# Side-chain swaps in a minibinder against Tautonia cytochrome c

The target was cytochrome c from Tautonia.

Target sequence: MTAPRSRRPGPGLRWLALLVAGSALAISPAGRPASGGPQDPDSPQDPRTALMRQKLDHAQRILGGLTEGRFGPISRSARALEEISREAARHNLPTADYRRFSDEFRRLTASLAKHADAEDLDAATLAYVQLTINCVDCHKYVRIQTLPAGPPQ

Starting binder sequence: DEDEEESEEEREERIEDLKYFIRNARKKIKTAKKLRRKVKSPRFRRLLTKLIEAYKEMKEDYKAELKEAKR

All structures and effects on binding below are a model's predictions, plausible but never measured.

## 1. Y20W

The predicted affinity of the Y20W variant, set against the starting design, came out ahead. In the binder's first helix, Y20 had rested against target R100. Tryptophan kept that contact and also reached target F101, suggesting that its larger ring covered more nonpolar surface. This variant became the running best.

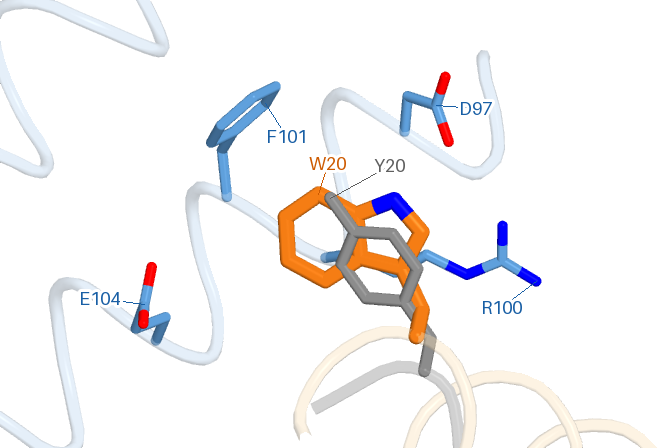
Y20W is shown with the old side chain in gray, the new one in orange, and target D97, R100, F101 and E104 in blue. Here and below, any dashes link polar atoms that lie close in one sampled model; some don't hold up in repeat predictions, and the text doesn't count them.

## 2. M58L

M58L, compared with the running best, was predicted to reduce affinity for the target. M58, in the binder's second helix, had packed against target L108, whereas leucine only grazed L108 and Q130. The shorter, branched side chain probably lacked methionine's reach and flexibility. M58 was retained.

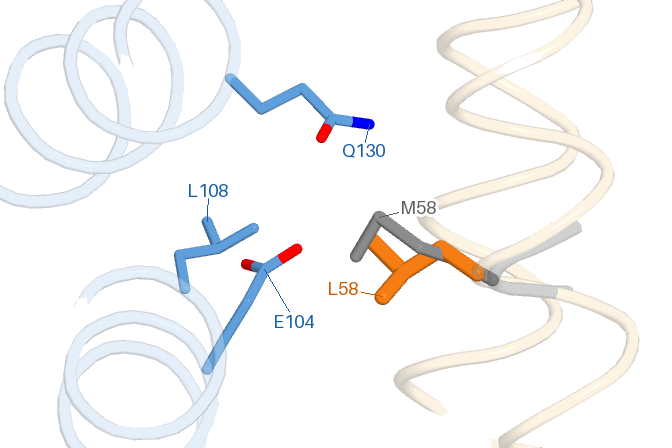
M58L is shown beside target E104, L108 and Q130.

## 3. Y55F

With Y55F in place, modelled binding fell. Both tyrosine and phenylalanine at this second-helix position lay against target Q130 and I133, so the contacts did not explain the loss. The hydroxyl may have suited the polar surroundings of Q130, although no hydrogen bond was identified. The swap was discarded.

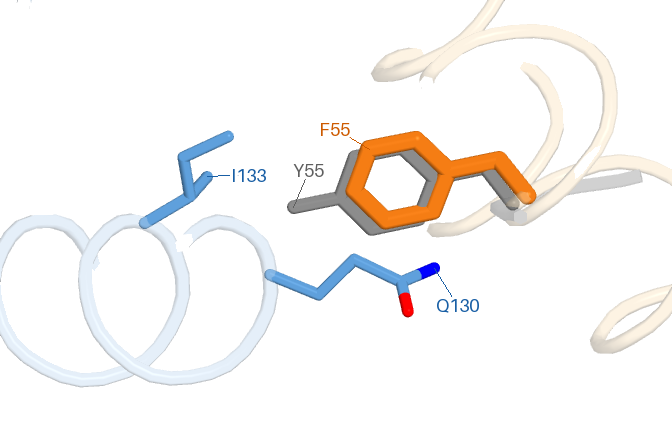
Y55F is shown with target Q130 and I133, with the old binder superimposed on the new pose.

## 4. D17Y

When introduced into this binder, D17Y severely impaired predicted binding. D17, in the first helix, had formed salt bridges with target R99 and R100 and packed against R100, while sitting near the like-charged target D103. The tyrosine variant could not be placed reliably on the target. Exchanging a small anion for a bulky neutral ring likely removed an electrostatic anchor, and D17 was kept.

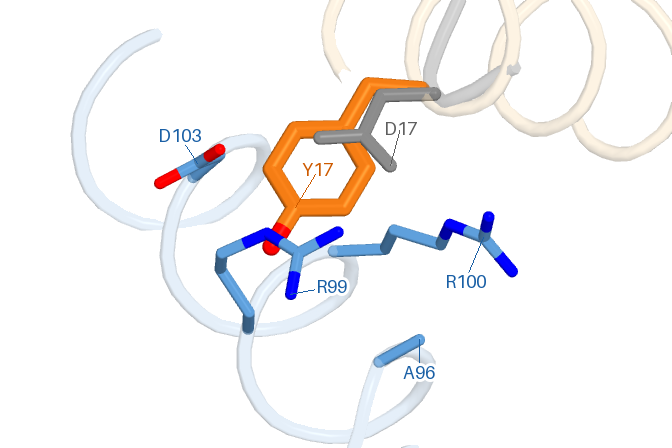
D17Y is overlaid on the earlier design's pose, beside target A96, R99, R100 and D103.

## 5. Y55M

Versus the running best, Y55M was predicted to bind worse. Methionine preserved the contact with target Q130 but lost the one with I133. Elsewhere, binder K28 switched its salt bridge from target D137 to E104, binder L51 replaced K50 against target L126, and binder F21 gained contact with target R107. Together with Y55F, this suggested that hydrophobic character alone could not substitute for tyrosine's hydroxyl-bearing ring. Y55 stayed.

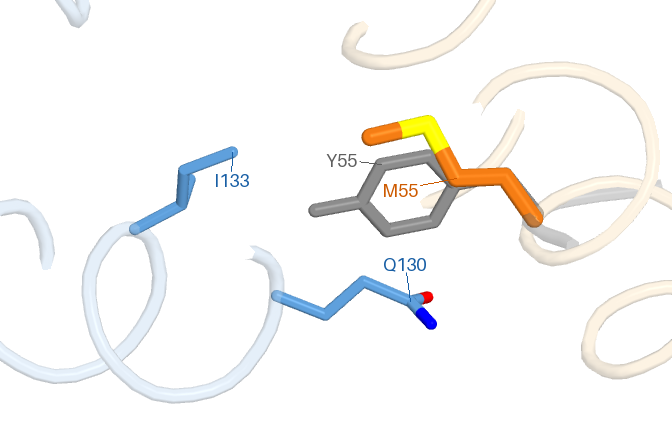
Y55M appears with target Q130 and I133, with the old binder aligned to the new pose.

## 6. D17S

The computed affinity of the D17S variant came out behind that of the running best. Serine still packed against target R100 and formed a hydrogen bond to it, but aspartate's salt bridges with R99 and R100 were gone. Binder E13 gained a salt bridge with target R100, which apparently did not make up for the missing charge. The swap was not adopted.

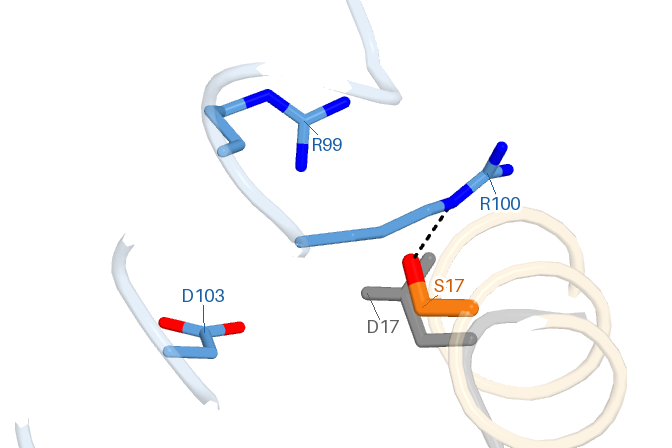
D17S is shown near target R99, R100 and D103.

## 7. L51W

L51W, compared with the running best, was predicted to reduce affinity sharply. L51, in the binder's second helix, had sat against target V129, and with tryptophan there the model found no dependable binding arrangement. The large indole was possibly too bulky for the space between the two proteins. L51 was retained.

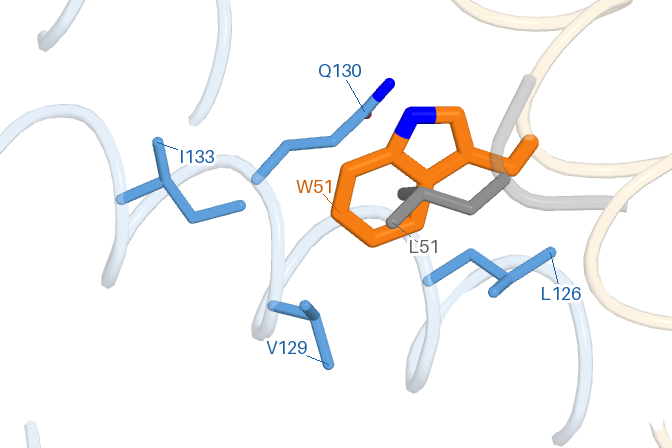
L51W is shown with target L126, V129, Q130 and I133.

## 8. L47I

With L47I in place, predicted binding stayed about level. L47, in the binder's second helix, had only brushed target L126, and isoleucine made no consistent target contact. This peripheral position seemed to contribute little with either side chain. The running best was unchanged.

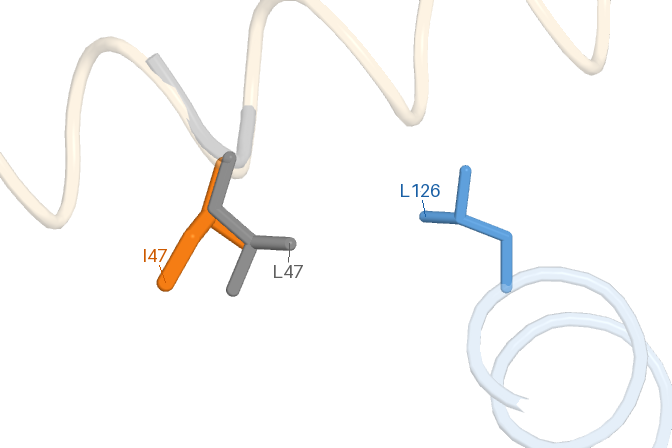
L47I is shown alongside target L126.

## 9. F21E

When introduced into the binder's first helix, F21E greatly impaired modelled binding. Phenylalanine had lain against target R100 and D103, while the glutamate variant had no reliable placement. The swap removed a nonpolar surface and would have put a negative charge near target D103 and E104, either of which could have been costly. It was discarded.

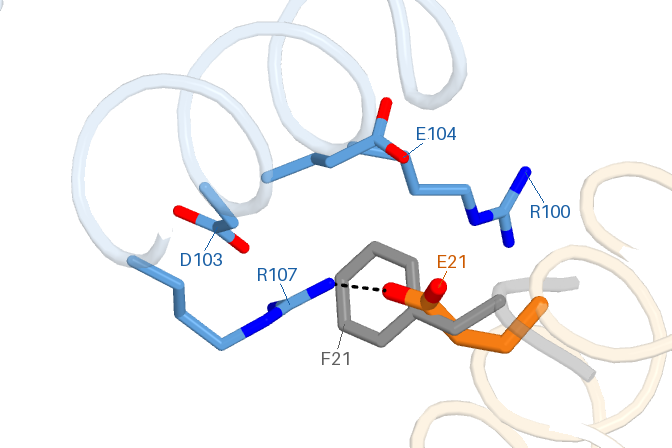
F21E is shown among target R100, D103, E104 and R107.

## 10. L51Y

Versus the running best, L51Y was predicted to bind far worse. Tyrosine kept leucine's contact with target V129 and extended to Q130 and I133, so the contacts alone did not account for the decline. As with tryptophan, a large aromatic ring may have kept the helix from seating well, even while touching more of the target. Leucine remained.

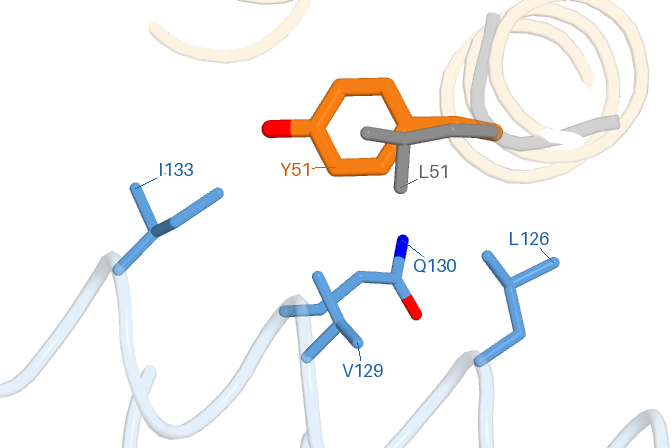
L51Y appears beside target L126, V129, Q130 and I133.

## 11. D17P

The predicted affinity of the D17P variant, set against the running best, came out far behind. Proline could not supply aspartate's salt bridges to target R99 and R100, and the binder's placement became uncertain. Because proline lacks a backbone amide hydrogen, it may also have distorted the first helix. D17 was again kept.

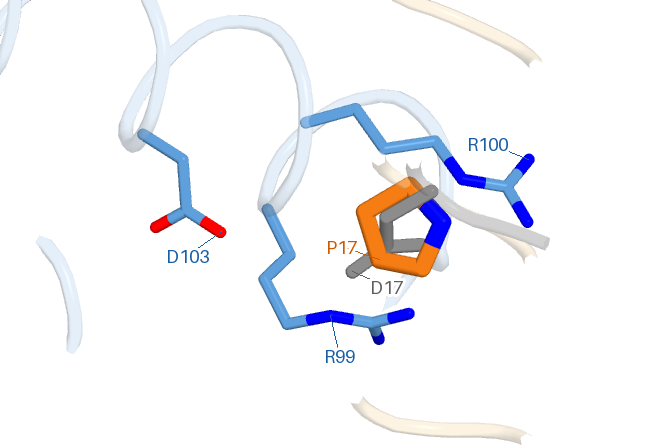
D17P is superimposed on the earlier design's pose, near target R99, R100 and D103.

## 12. F21L

F21L, compared with the running best, was predicted to enhance affinity greatly. Where phenylalanine had contacted target R100 and D103, leucine settled against target E104. A smaller side chain that stayed nonpolar, unlike glutamate, plausibly allowed a better fit, although the contact change did not explain the size of the gain. F21L joined Y20W in the running best.

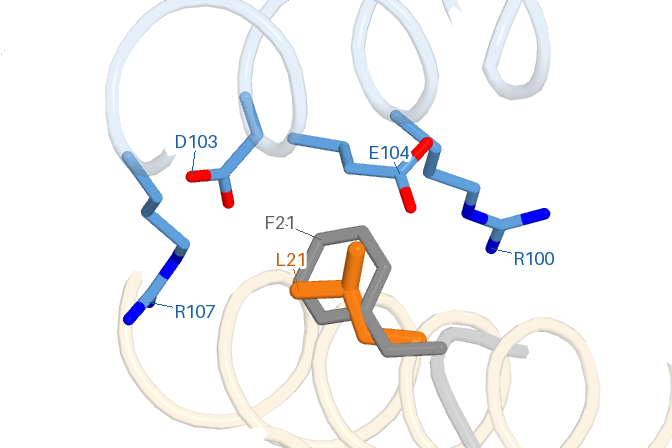
F21L is shown with target R100, D103, E104 and R107.

## 13. L21R

With L21R in place, computed binding fell steeply. Leucine had packed against target E104, but the arginine variant yielded no trustworthy bound arrangement. Although target D103 and E104 offered acidic partners, R100 and R107 were also nearby. Taken with F21E, the result suggested that this patch of mixed charges preferred a compact neutral residue to either charge. L21 was retained.

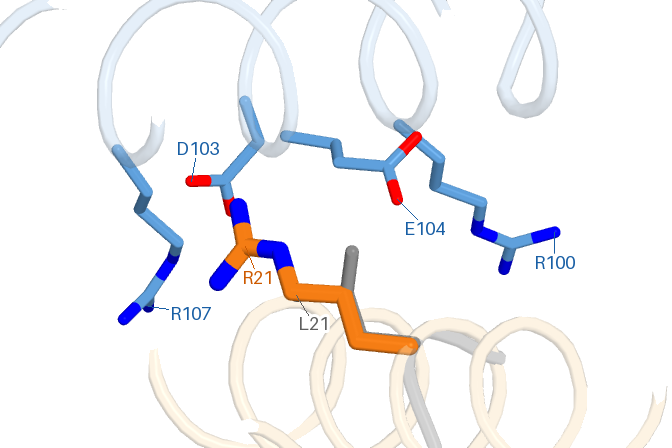
L21R is overlaid on the earlier design's pose, among target R100, D103, E104 and R107.

## 14. N24R

When introduced into this binder, N24R improved predicted binding to the target. N24, in the first helix, had formed a hydrogen bond with target E104. Arginine made salt bridges with target E104 and D137 and packed against those residues and F101. Its length probably let it carry a positive charge to acidic groups that lay on separate stretches of the target. N24R was carried forward with Y20W/F21L.

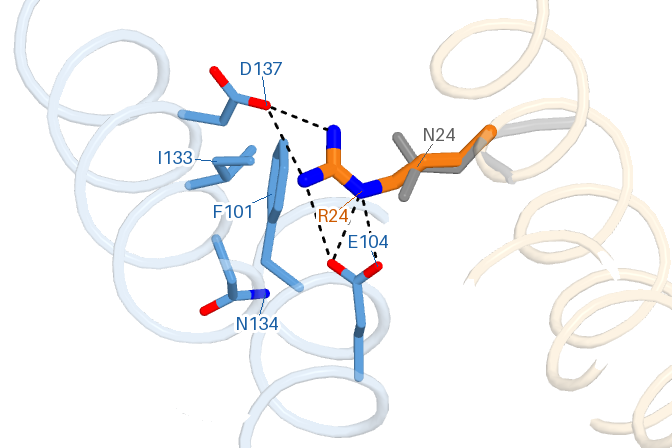
N24R is shown with target F101, E104, I133, N134 and D137.

## 15. D17I

Versus the running best, D17I was expected to bind worse. Isoleucine touched target D103 in place of aspartate's salt bridges with R99 and R100. Binder L21 gained contact with target R107, but binder W20 lost a hydrogen bond to target D97 that was present in the running best. Loss of the negative charge, common to every swap at this position, was the likeliest cause. D17 stayed.

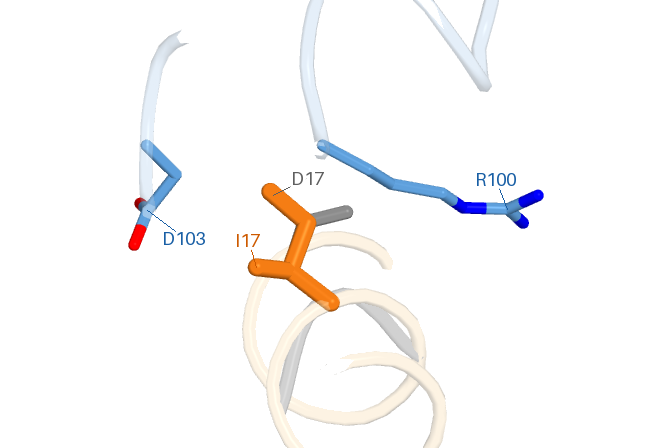
D17I appears beside target R100 and D103, with the old binder aligned to the new pose.

## 16. E8P

The modelled affinity of the E8P variant came out about even with that of the running best. Neither glutamate nor proline made a lasting target contact. Position 8 lay near the start of the binder's first helix, where proline is generally easier to accommodate than in mid-helix, which may explain the contrast with D17P. The swap was not carried forward.

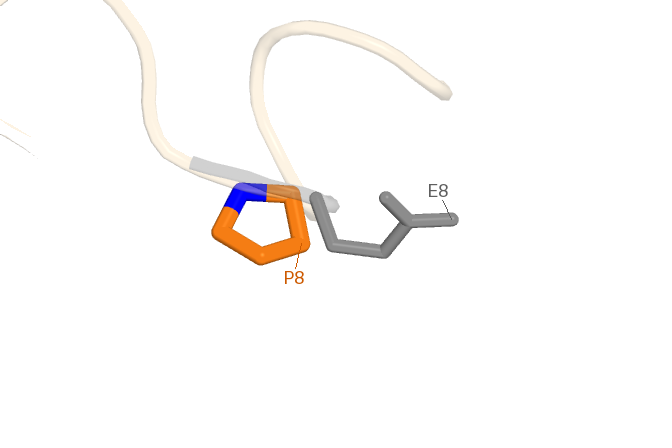
E8P is shown with no target residue close enough to be drawn.

## Final design and target preferences

The best design overall was Y20W/F21L/N24R. It was predicted to bind far better than the starting design, and its interface was modelled with confidence.

Final binder sequence: DEDEEESEEEREERIEDLKWLIRRARKKIKTAKKLRRKVKSPRFRRLLTKLIEAYKEMKEDYKAELKEAKR

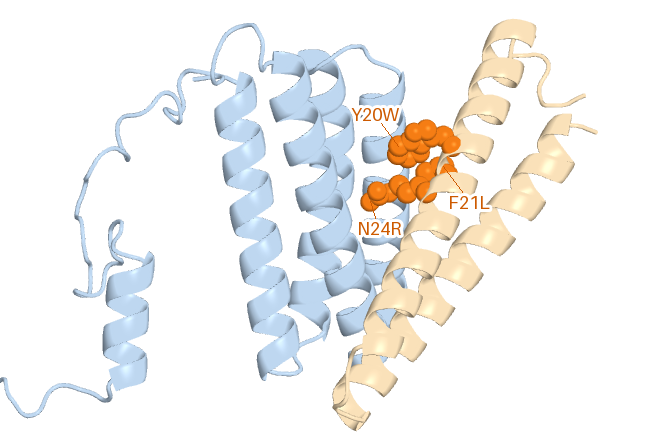
The final complex is shown with the target in pale blue, the binder in pale orange, and the side chains that differ from the start as orange spheres.

Along the binder's first helix, the predictions favored charges that complemented the target, with nonpolar packing between them. Acidic E13 paired with target R99, and D17 with target R99 and R100. Farther along, basic R24 paired with target E104 and D137, while binder K28 engaged target D137 and I133. In between, position 20 favored a large tryptophan against target R100 and F101, with a hydrogen bond to D97, whereas position 21 favored a compact leucine against target E104.

On the binder's second helix, the predictions favored the original side chains over those tried: a medium-sized leucine at 51, which in the final design met target L126 and Q130, a tyrosine at 55 against target Q130, and a flexible methionine at 58 against target L108. Binder A54 also touched target L126, and binder Y62 and E65 engaged target R107 by packing and a salt bridge, respectively. Like E13 and K28, these last residues were never varied, so their value was inferred from contacts alone.

The predictions argued against removing the binder's negative charge at 17, especially in favor of tyrosine or proline, placing either charge at 21, or putting a large aromatic ring at 51. They also disfavored phenylalanine or methionine at 55 and leucine at 58.